Engineer: What surface of the target does the binder cover?

Analyst: An exposed strand edge, the hydrophobic helix faces on either side, and nearby polar loops of a bacterial KANL3/Tex30 alpha/beta hydrolase-like domain-containing protein. All structures and binding outcomes here are computed, not measured.

Engineer: The target sequence is: MGKARKVRDEVLLALETPVLFVQGTRDRLCPLETLGEVRARMSAPNELFVVETGDHSLQVTKTHTKQTGVTQAESDAAVLAAIEAFLAQAAE

The starting 80-residue minibinder is: QSLFEFLLELVESGIFIDIMILPKDEDVLEEYLEAVRAAKEMIEENIEDFEDEEYISSLEGSERILEMLIERLKKRRERQ

Predicted starting complex, target first:
Amino acid sequence: MGKARKVRDEVLLALETPVLFVQGTRDRLCPLETLGEVRARMSAPNELFVVETGDHSLQVTKTHTKQTGVTQAESDAAVLAAIEAFLAQAAE
Amino acid sequence: QSLFEFLLELVESGIFIDIMILPKDEDVLEEYLEAVRAAKEMIEENIEDFEDEEYISSLEGSERILEMLIERLKKRRERQ
């Protein structure tokens, strides 16, 4: 589990069903750049919902809340709405 | 391949994605939540092999979102 971890992406590359990723912009465990590289190589349709200032647990910063008015609860609700929209769209 | 097996393969591959959703029904989301909890327990039991608390807190974040999603979908179903 070192800091220079290699991405083992075979499972994602084999996926053929649509997928939604939810990712924070401050996530150190799976940076958006790393995920973006895998997504570009996937054959499955894939969408990304980005949580601005979200960390690895999708917690937003107090500075973000102060600057935008978006609370943690509101950020979580947006994530849930994105997931519900994806599930409704995929059911078609 | 179940969502549980798919999640375990991702964990074994060293990919820690905040949340990944596949087009599945509500019952599979509960399996996903249980897989997240099992992964957290595995890391806690082997904490010396995982020096970084961020793995546990990442899974706690996933758990938080999945719990809220499942509850929200159950309430919508009960109201229909």

How does it sit?

Analyst: Binder Ile19 and Ile21 pair through their backbones with target Val22 and Leu20. The binder's first helix covers target Val11 and Leu12, while its third runs along target Asp76 to Glu84.

Engineer: What does the first trial, S13Y+I19V+P23Q+I65R, do to the binder?

Analyst: It ranks far lower than the start, with no reliable placement on the target. Binder Ile19 originally touches target Val22 and Leu58, and binder Ile65 meets target Val79. Shrinking one and charging the other may spoil hydrophobic packing, but neither is tested alone.

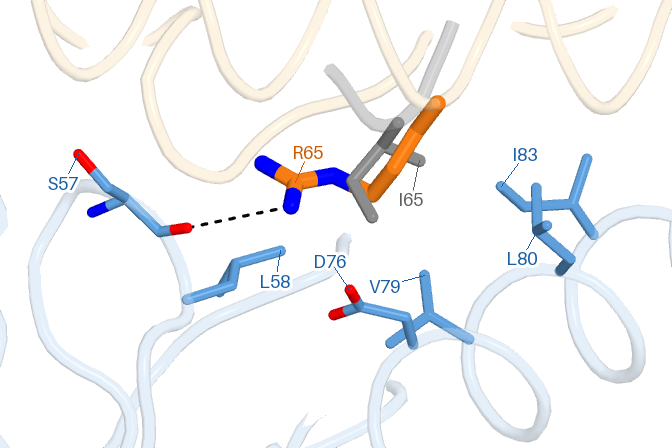
I65R near target Asp76, Val79 and Leu80, with the old side chain gray, the new one orange and target residues blue. Dashes in these pictures mark polar contacts in a single prediction; the text follows the consensus of the predictions, so the two can differ.

Engineer: And I21M+F50R+I65V+L69M?

Analyst: That is predicted to be severely damaging, leaving the binding arrangement uncertain. Binder Ile21, Ile65 and Leu69 together cover target Val79, Leu80, Ile83, Phe86 and Leu87. Flexible methionines and a shorter valine may fit this patch less snugly. Binder Phe50 has no consistent target contact to lose.

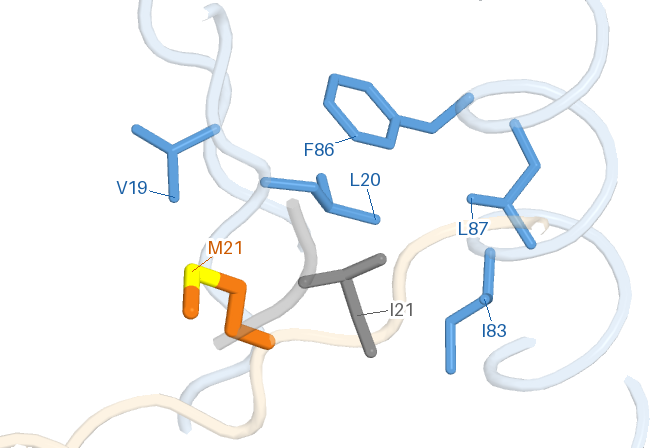
I21M, overlaid on the earlier pose, near target Ile83, Phe86 and Leu87.

Engineer: What about S13E+E54L?

Analyst: It ranks higher and becomes the best design so far. Binder Glu13 stays against target Arg8, where a negative charge plausibly suits. Binder Leu54 gives up the glutamate's salt bridge to target Arg28 but keeps a hydrophobic contact with target Leu29. Either could be responsible. The binder's strand also shifts, bringing its Ile19 against target Phe21.

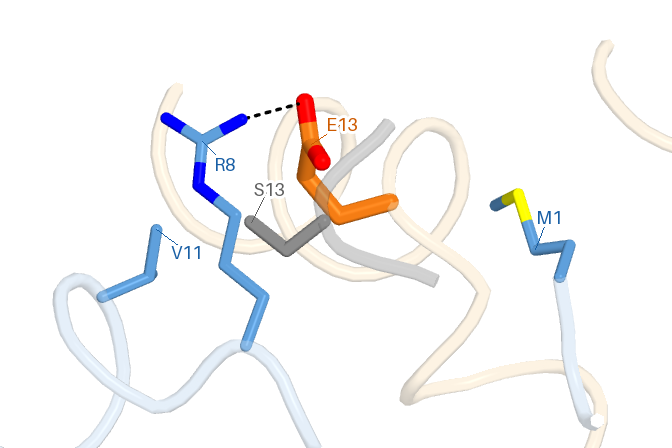
S13E beside target Met1, Arg8 and Val11.

Engineer: Building on that, how does E9Q+M68F+R72E fare?

Analyst: It ranks far lower, and no dependable pose emerges. Binder Arg72 normally lies across target Leu80 and forms a salt bridge with target Glu84. Glutamate would put like charges together, a plausible cause, though the bulkier binder Phe68 could also contribute.

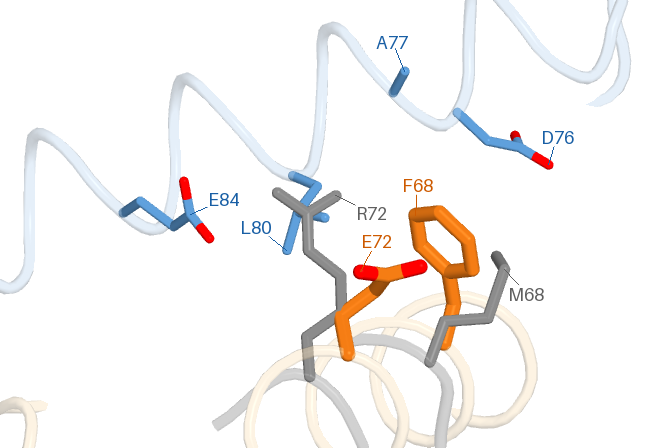
R72E and M68F near target Asp76, Leu80 and Glu84.

Engineer: What happens with D18A+R64H+R72F?

Analyst: The prediction is again severely damaging, with no trustworthy pose. Binder Arg64 and Arg72 pair with target Asp76 and Glu84, and neither histidine nor phenylalanine offers the same long, positive side chain. Binder position 18, beside target Leu29 and Cys30, also loses its polar group.

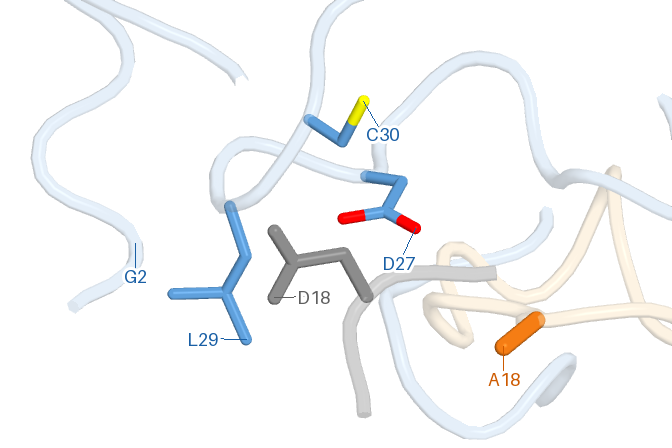
D18A, overlaid on the earlier pose, near target Asp27, Leu29 and Cys30.

Engineer: How about E13Q+K24Q+Y55L+S57E?

Analyst: It is predicted to be tolerated, ranking about level, and is not kept. Binder Gln13 still meets target Arg8, so that charge seems dispensable, and binder Glu57 preserves the hydrogen bond to target His56. Binder Gln24 loses the lysine's contacts around target Phe86, and binder Leu55 only grazes target Leu29.

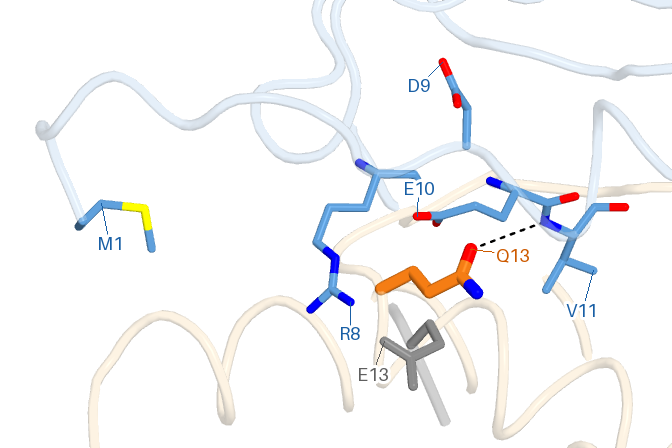
E13Q near target Arg8, Glu10 and Val11.

Engineer: And I15L+D18S, in the loop before the binder's strand?

Analyst: The rank is essentially unchanged, so neither is adopted here. Binder Leu15 keeps target Leu12 but loses target Arg8. Binder Ser18 hydrogen-bonds to target Asp27 and the backbone of target His56, and binder Ile19 pairs with target Val22 again. These new bonds bring no net gain.

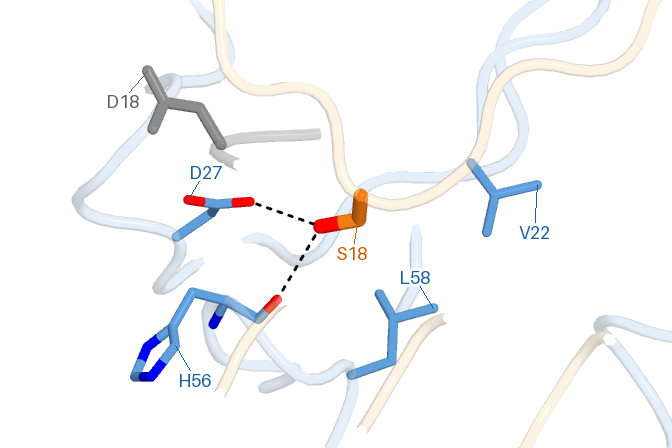
D18S near target Asp27, His56 and Leu58, with the old binder overlaid on the new pose.

Engineer: What does F6I+E51L do?

Analyst: It is predicted to be tolerated, without displacing the best design so far. Binder Ile6 touches target Val11 and Leu15, suggesting that this hydrophobic spot needs no aromatic ring. Binder Leu51 rests against target Arg5, where the glutamate only brushed target Lys3.

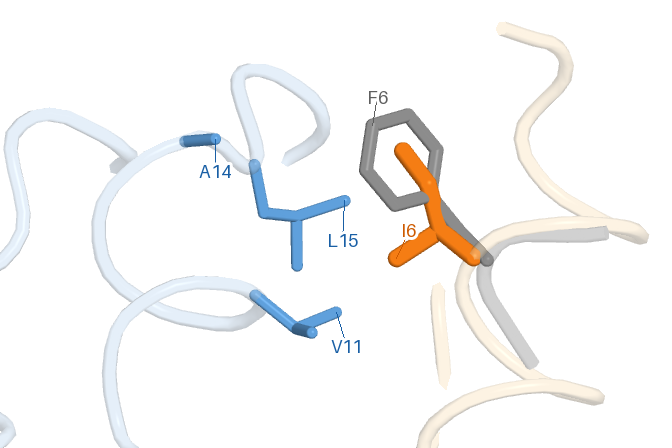
F6I beside target Val11, Ala14 and Leu15.

Engineer: Next is D18A+E51I+R72W+R76N.

Analyst: That ranks far lower, and the binder cannot be placed reliably. Binder Arg72 and Arg76 both form salt bridges with target Glu84, which tryptophan and asparagine cannot do. Leaving that acid unpartnered is a reasonable explanation, although D18A also appears in an earlier large drop.

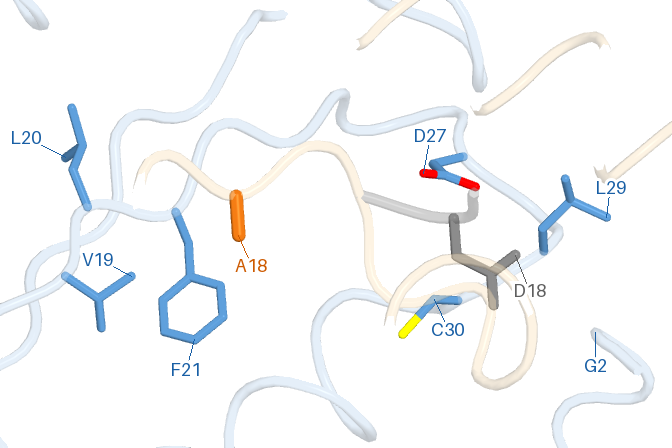
D18A, overlaid on the earlier pose, near target Phe21, Asp27 and Leu29.

Engineer: How does K24A+S57Y+L69W compare?

Analyst: It ranks lower. Binder Ala24 loses the lysine's hydrogen bonds to target Phe86 and Gln89, but a tolerated trial loses those too. Binder Tyr57 adds a hydrogen bond to target Asp55, and binder Trp69 reaches beyond target Leu80 and Ile83 to Leu87. The contacts do not explain the decline.

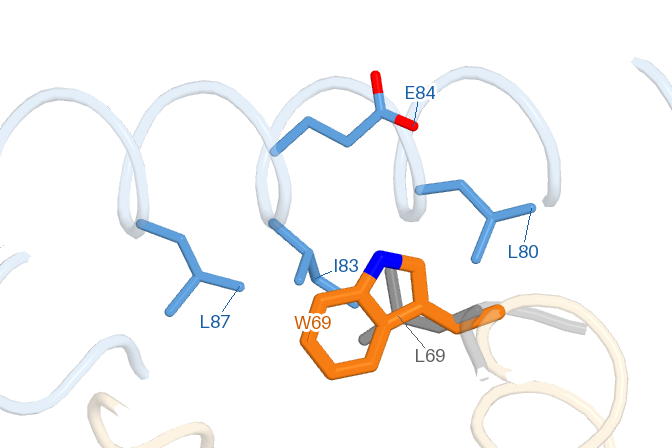
L69W against target Leu80, Ile83 and Leu87.

Engineer: And I21W+I65F?

Analyst: This pair is predicted to be damaging. Binder Trp21 adds target Leu12 and Leu15 to its neighbours, and binder Phe65 adds target Leu58 and Leu80. Meanwhile, binder Leu10 and Ile15 lose target Leu12, so the larger rings may displace existing packing.

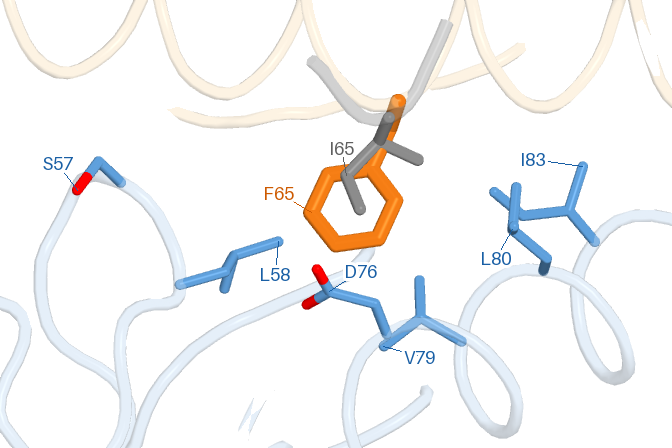
I65F near target Leu58, Val79 and Leu80.

Engineer: What about L22H+K24Q+E26M+L69R?

Analyst: It ranks far lower. Binder His22 loses the leucine's backbone pairing with target Leu20, and binder Arg69 brings a charge against hydrophobic target Leu80 and Ile83. Either could be costly. Binder Gln24 moves to target Leu87, while binder Met26 makes no lasting contact.

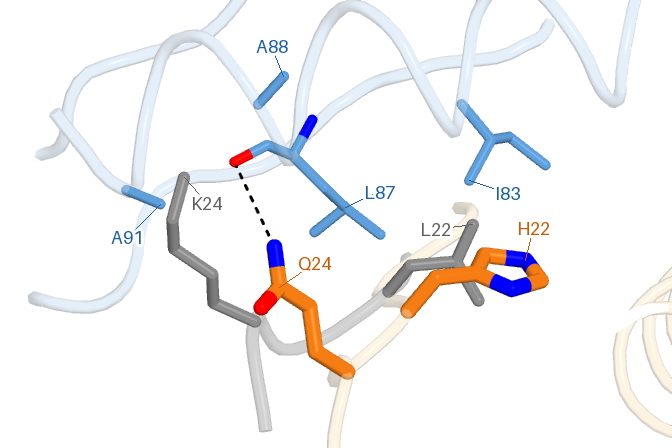
L22H and K24Q near target Ile83, Leu87 and Ala91, with the old binder overlaid on the new pose.

Engineer: What comes of D18K+E26R+R72P?

Analyst: The set is predicted to be damaging. Binder Lys18 gains a salt bridge with target Asp27, and binder Arg26 touches target Leu87. However, binder Pro72 abandons target Leu80 and Glu84, and proline tends to disrupt helices, which probably outweighs those gains.

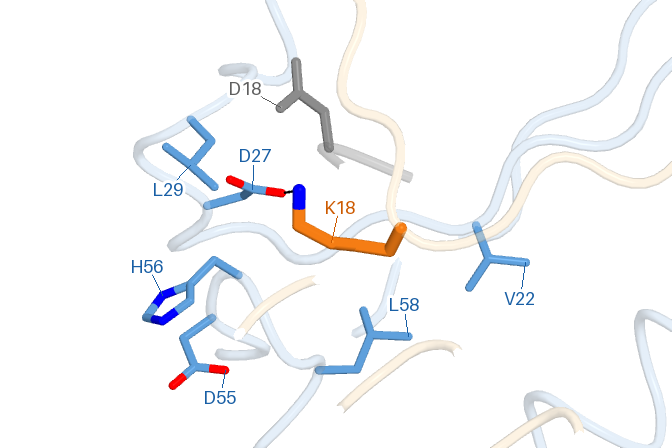
D18K near target Asp27, His56 and Leu58, with the old binder overlaid on the new pose.

Engineer: And K24Q+M68Q?

Analyst: The pair ranks about the same and is set aside. Binder Gln24 again gives up the lysine's hydrogen bonds, and binder Gln68 retains target Leu80 while losing target Asp76. Neither original side chain seems essential.

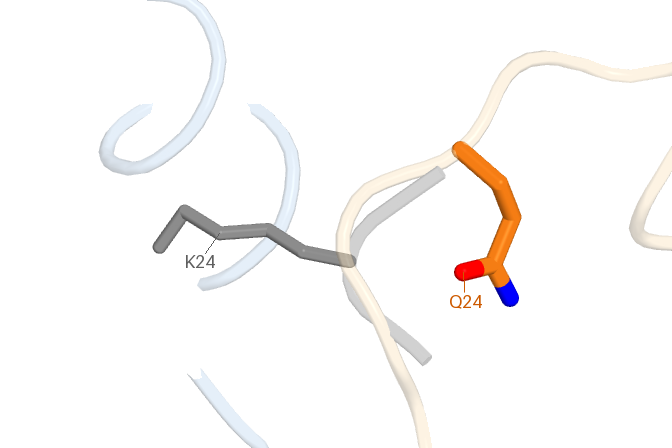
K24Q, with the old binder overlaid on the new pose and no target residue near enough to draw.

Engineer: How does S58D+R72N do?

Analyst: It is predicted to be severely damaging. Binder Asp58 loses the serine's hydrogen bond to the backbone of target His56, and binder Asn72 hardly reaches target Leu80 or Glu84. The lost salt bridge fits the pattern at that position, though the new acid may also hurt.

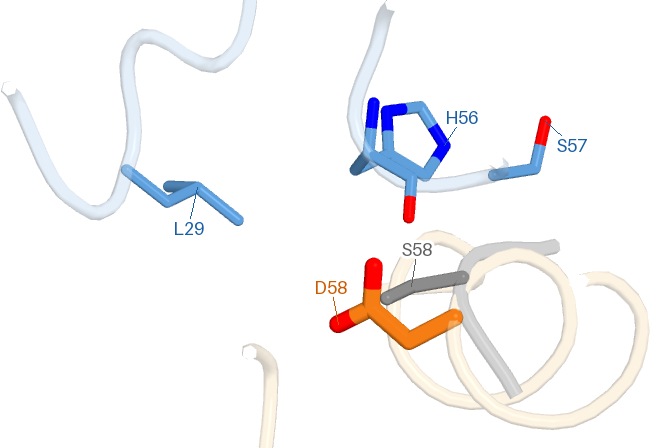
S58D beside target Leu29, His56 and Ser57.

Engineer: What about D18S+S57E+S58M+M68Q?

Analyst: It ranks higher, and all four carry forward. Binder Ser18 bonds to target Asp27 and His56 as the strand regains its pairing with target Val22. Binder Glu57 keeps target His56, and binder Gln68 keeps target Leu80. Binder Met58 trades a hydrogen bond for hydrophobic contact with target Leu29. The other three appear earlier in tolerated sets, which points to methionine or the combination.

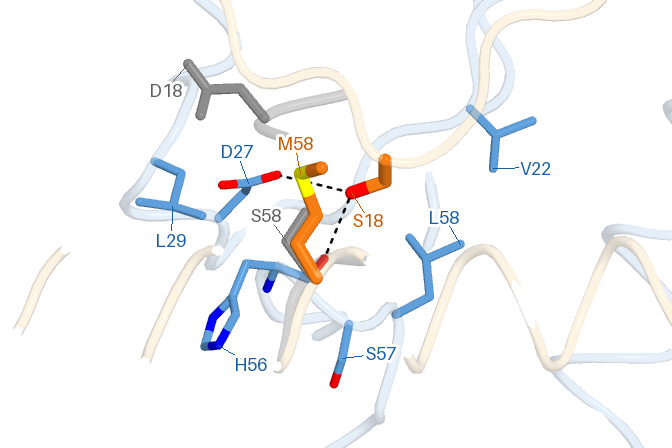
D18S and S58M near target Asp27, Leu29 and His56, with the old binder overlaid on the new pose.

Engineer: From there, what does E9G+F16L+I19F do?

Analyst: It is predicted to be tolerated, with no real gain, and is not retained. Binder position 9 only skims target Val11 either way, and binder Leu16 still covers target Leu29. Binder Phe19 keeps the backbone pairing with target Val22 and extends to target Ile83.

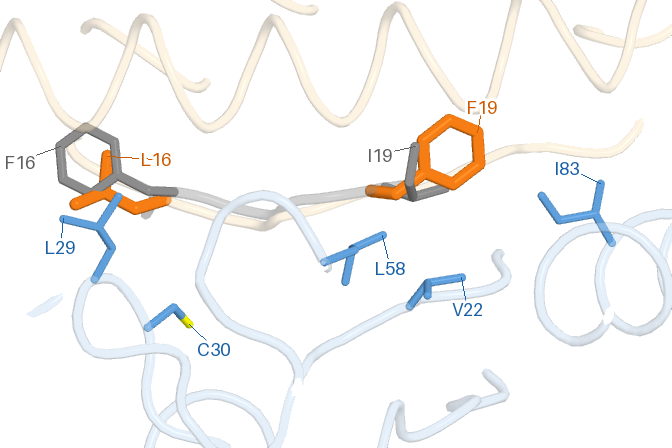
I19F and F16L near target Val22, Leu29 and Ile83.

Engineer: And F16P+I19F+L22Q?

Analyst: This is predicted to be advantageous and becomes the best design so far. Binder Phe19 behaves as in the previous trial. Binder Pro16 stays on target Leu29 and may stiffen the loop. Binder Gln22 keeps the leucine's contacts with target Leu15 and Val19 and adds a hydrogen bond to target Thr17. Their shares cannot be separated.

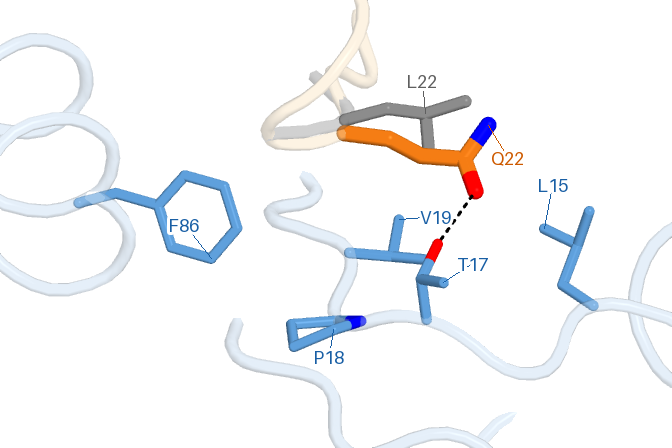
L22Q near target Leu15, Thr17 and Val19.

Engineer: What does I17P+P23G do?

Analyst: It ranks higher, and both are kept. Binder Pro17 holds the isoleucine's contact with target Phe21. Binder Gly23 gives up packing against target Pro18, Phe86 and Ala90 but forms a backbone hydrogen bond with target Pro18. Glycine has the backbone NH that proline lacks, so longer strand pairing may help, as may a stiffer loop.

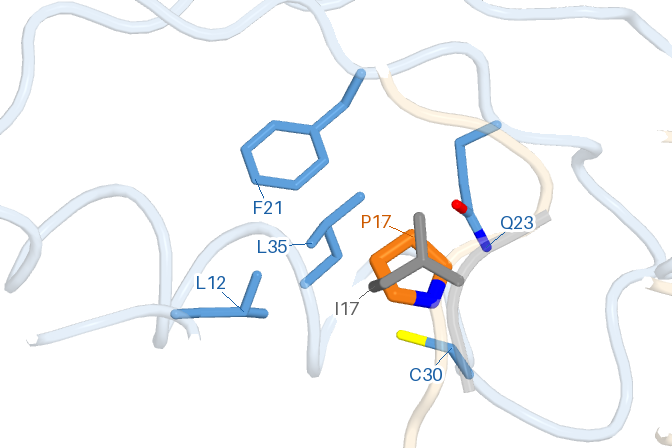
I17P near target Leu12, Phe21 and Leu35.

Engineer: Which design is best overall?

Analyst: That one, which ranks far higher than the start and has a confidently predicted interface.

Its sequence is: QSLFEFLLELVEEGIPPSFMIQGKDEDVLEEYLEAVRAAKEMIEENIEDFEDELYIEMLEGSERILEQLIERLKKRRERQ

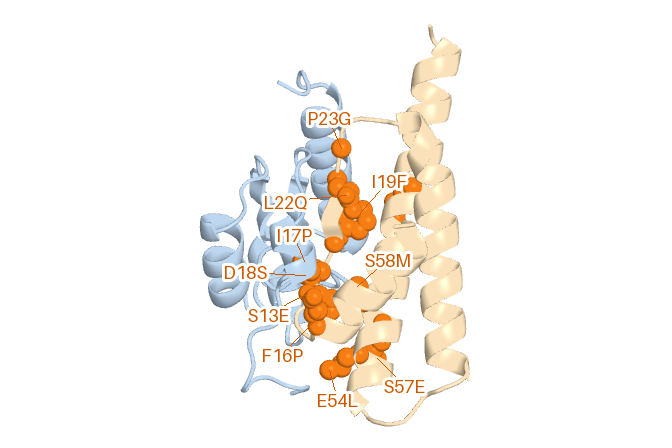
The final complex, with the target pale blue, the binder pale orange and side chains that differ from the start as orange spheres.

Engineer: So what does this target want from a binder?

Analyst: The predictions favor a strand pairing with target Val22, Leu20 and Pro18 through binder Phe19, Ile21 and Gly23. Ahead of it, they favor prolines at binder 16 and 17 and a small polar Ser18 facing target Asp27. Binder Leu54 and Met58 cover target Leu29, while binder Phe6 and Leu10 cover target Val11, Leu12 and Leu15.

They also favor medium-sized aliphatic side chains at binder 21, 65 and 69, against target Val79, Leu80, Ile83 and Phe86, flanked by binder Arg64 and Arg72 pairing with target Asp76 and Glu84. Binder positions 13, 24 and 68 appear more forgiving. Although these mutations always come in groups, the pattern argues against replacing Arg72, or putting large rings or charges at binder 21, 65 and 69.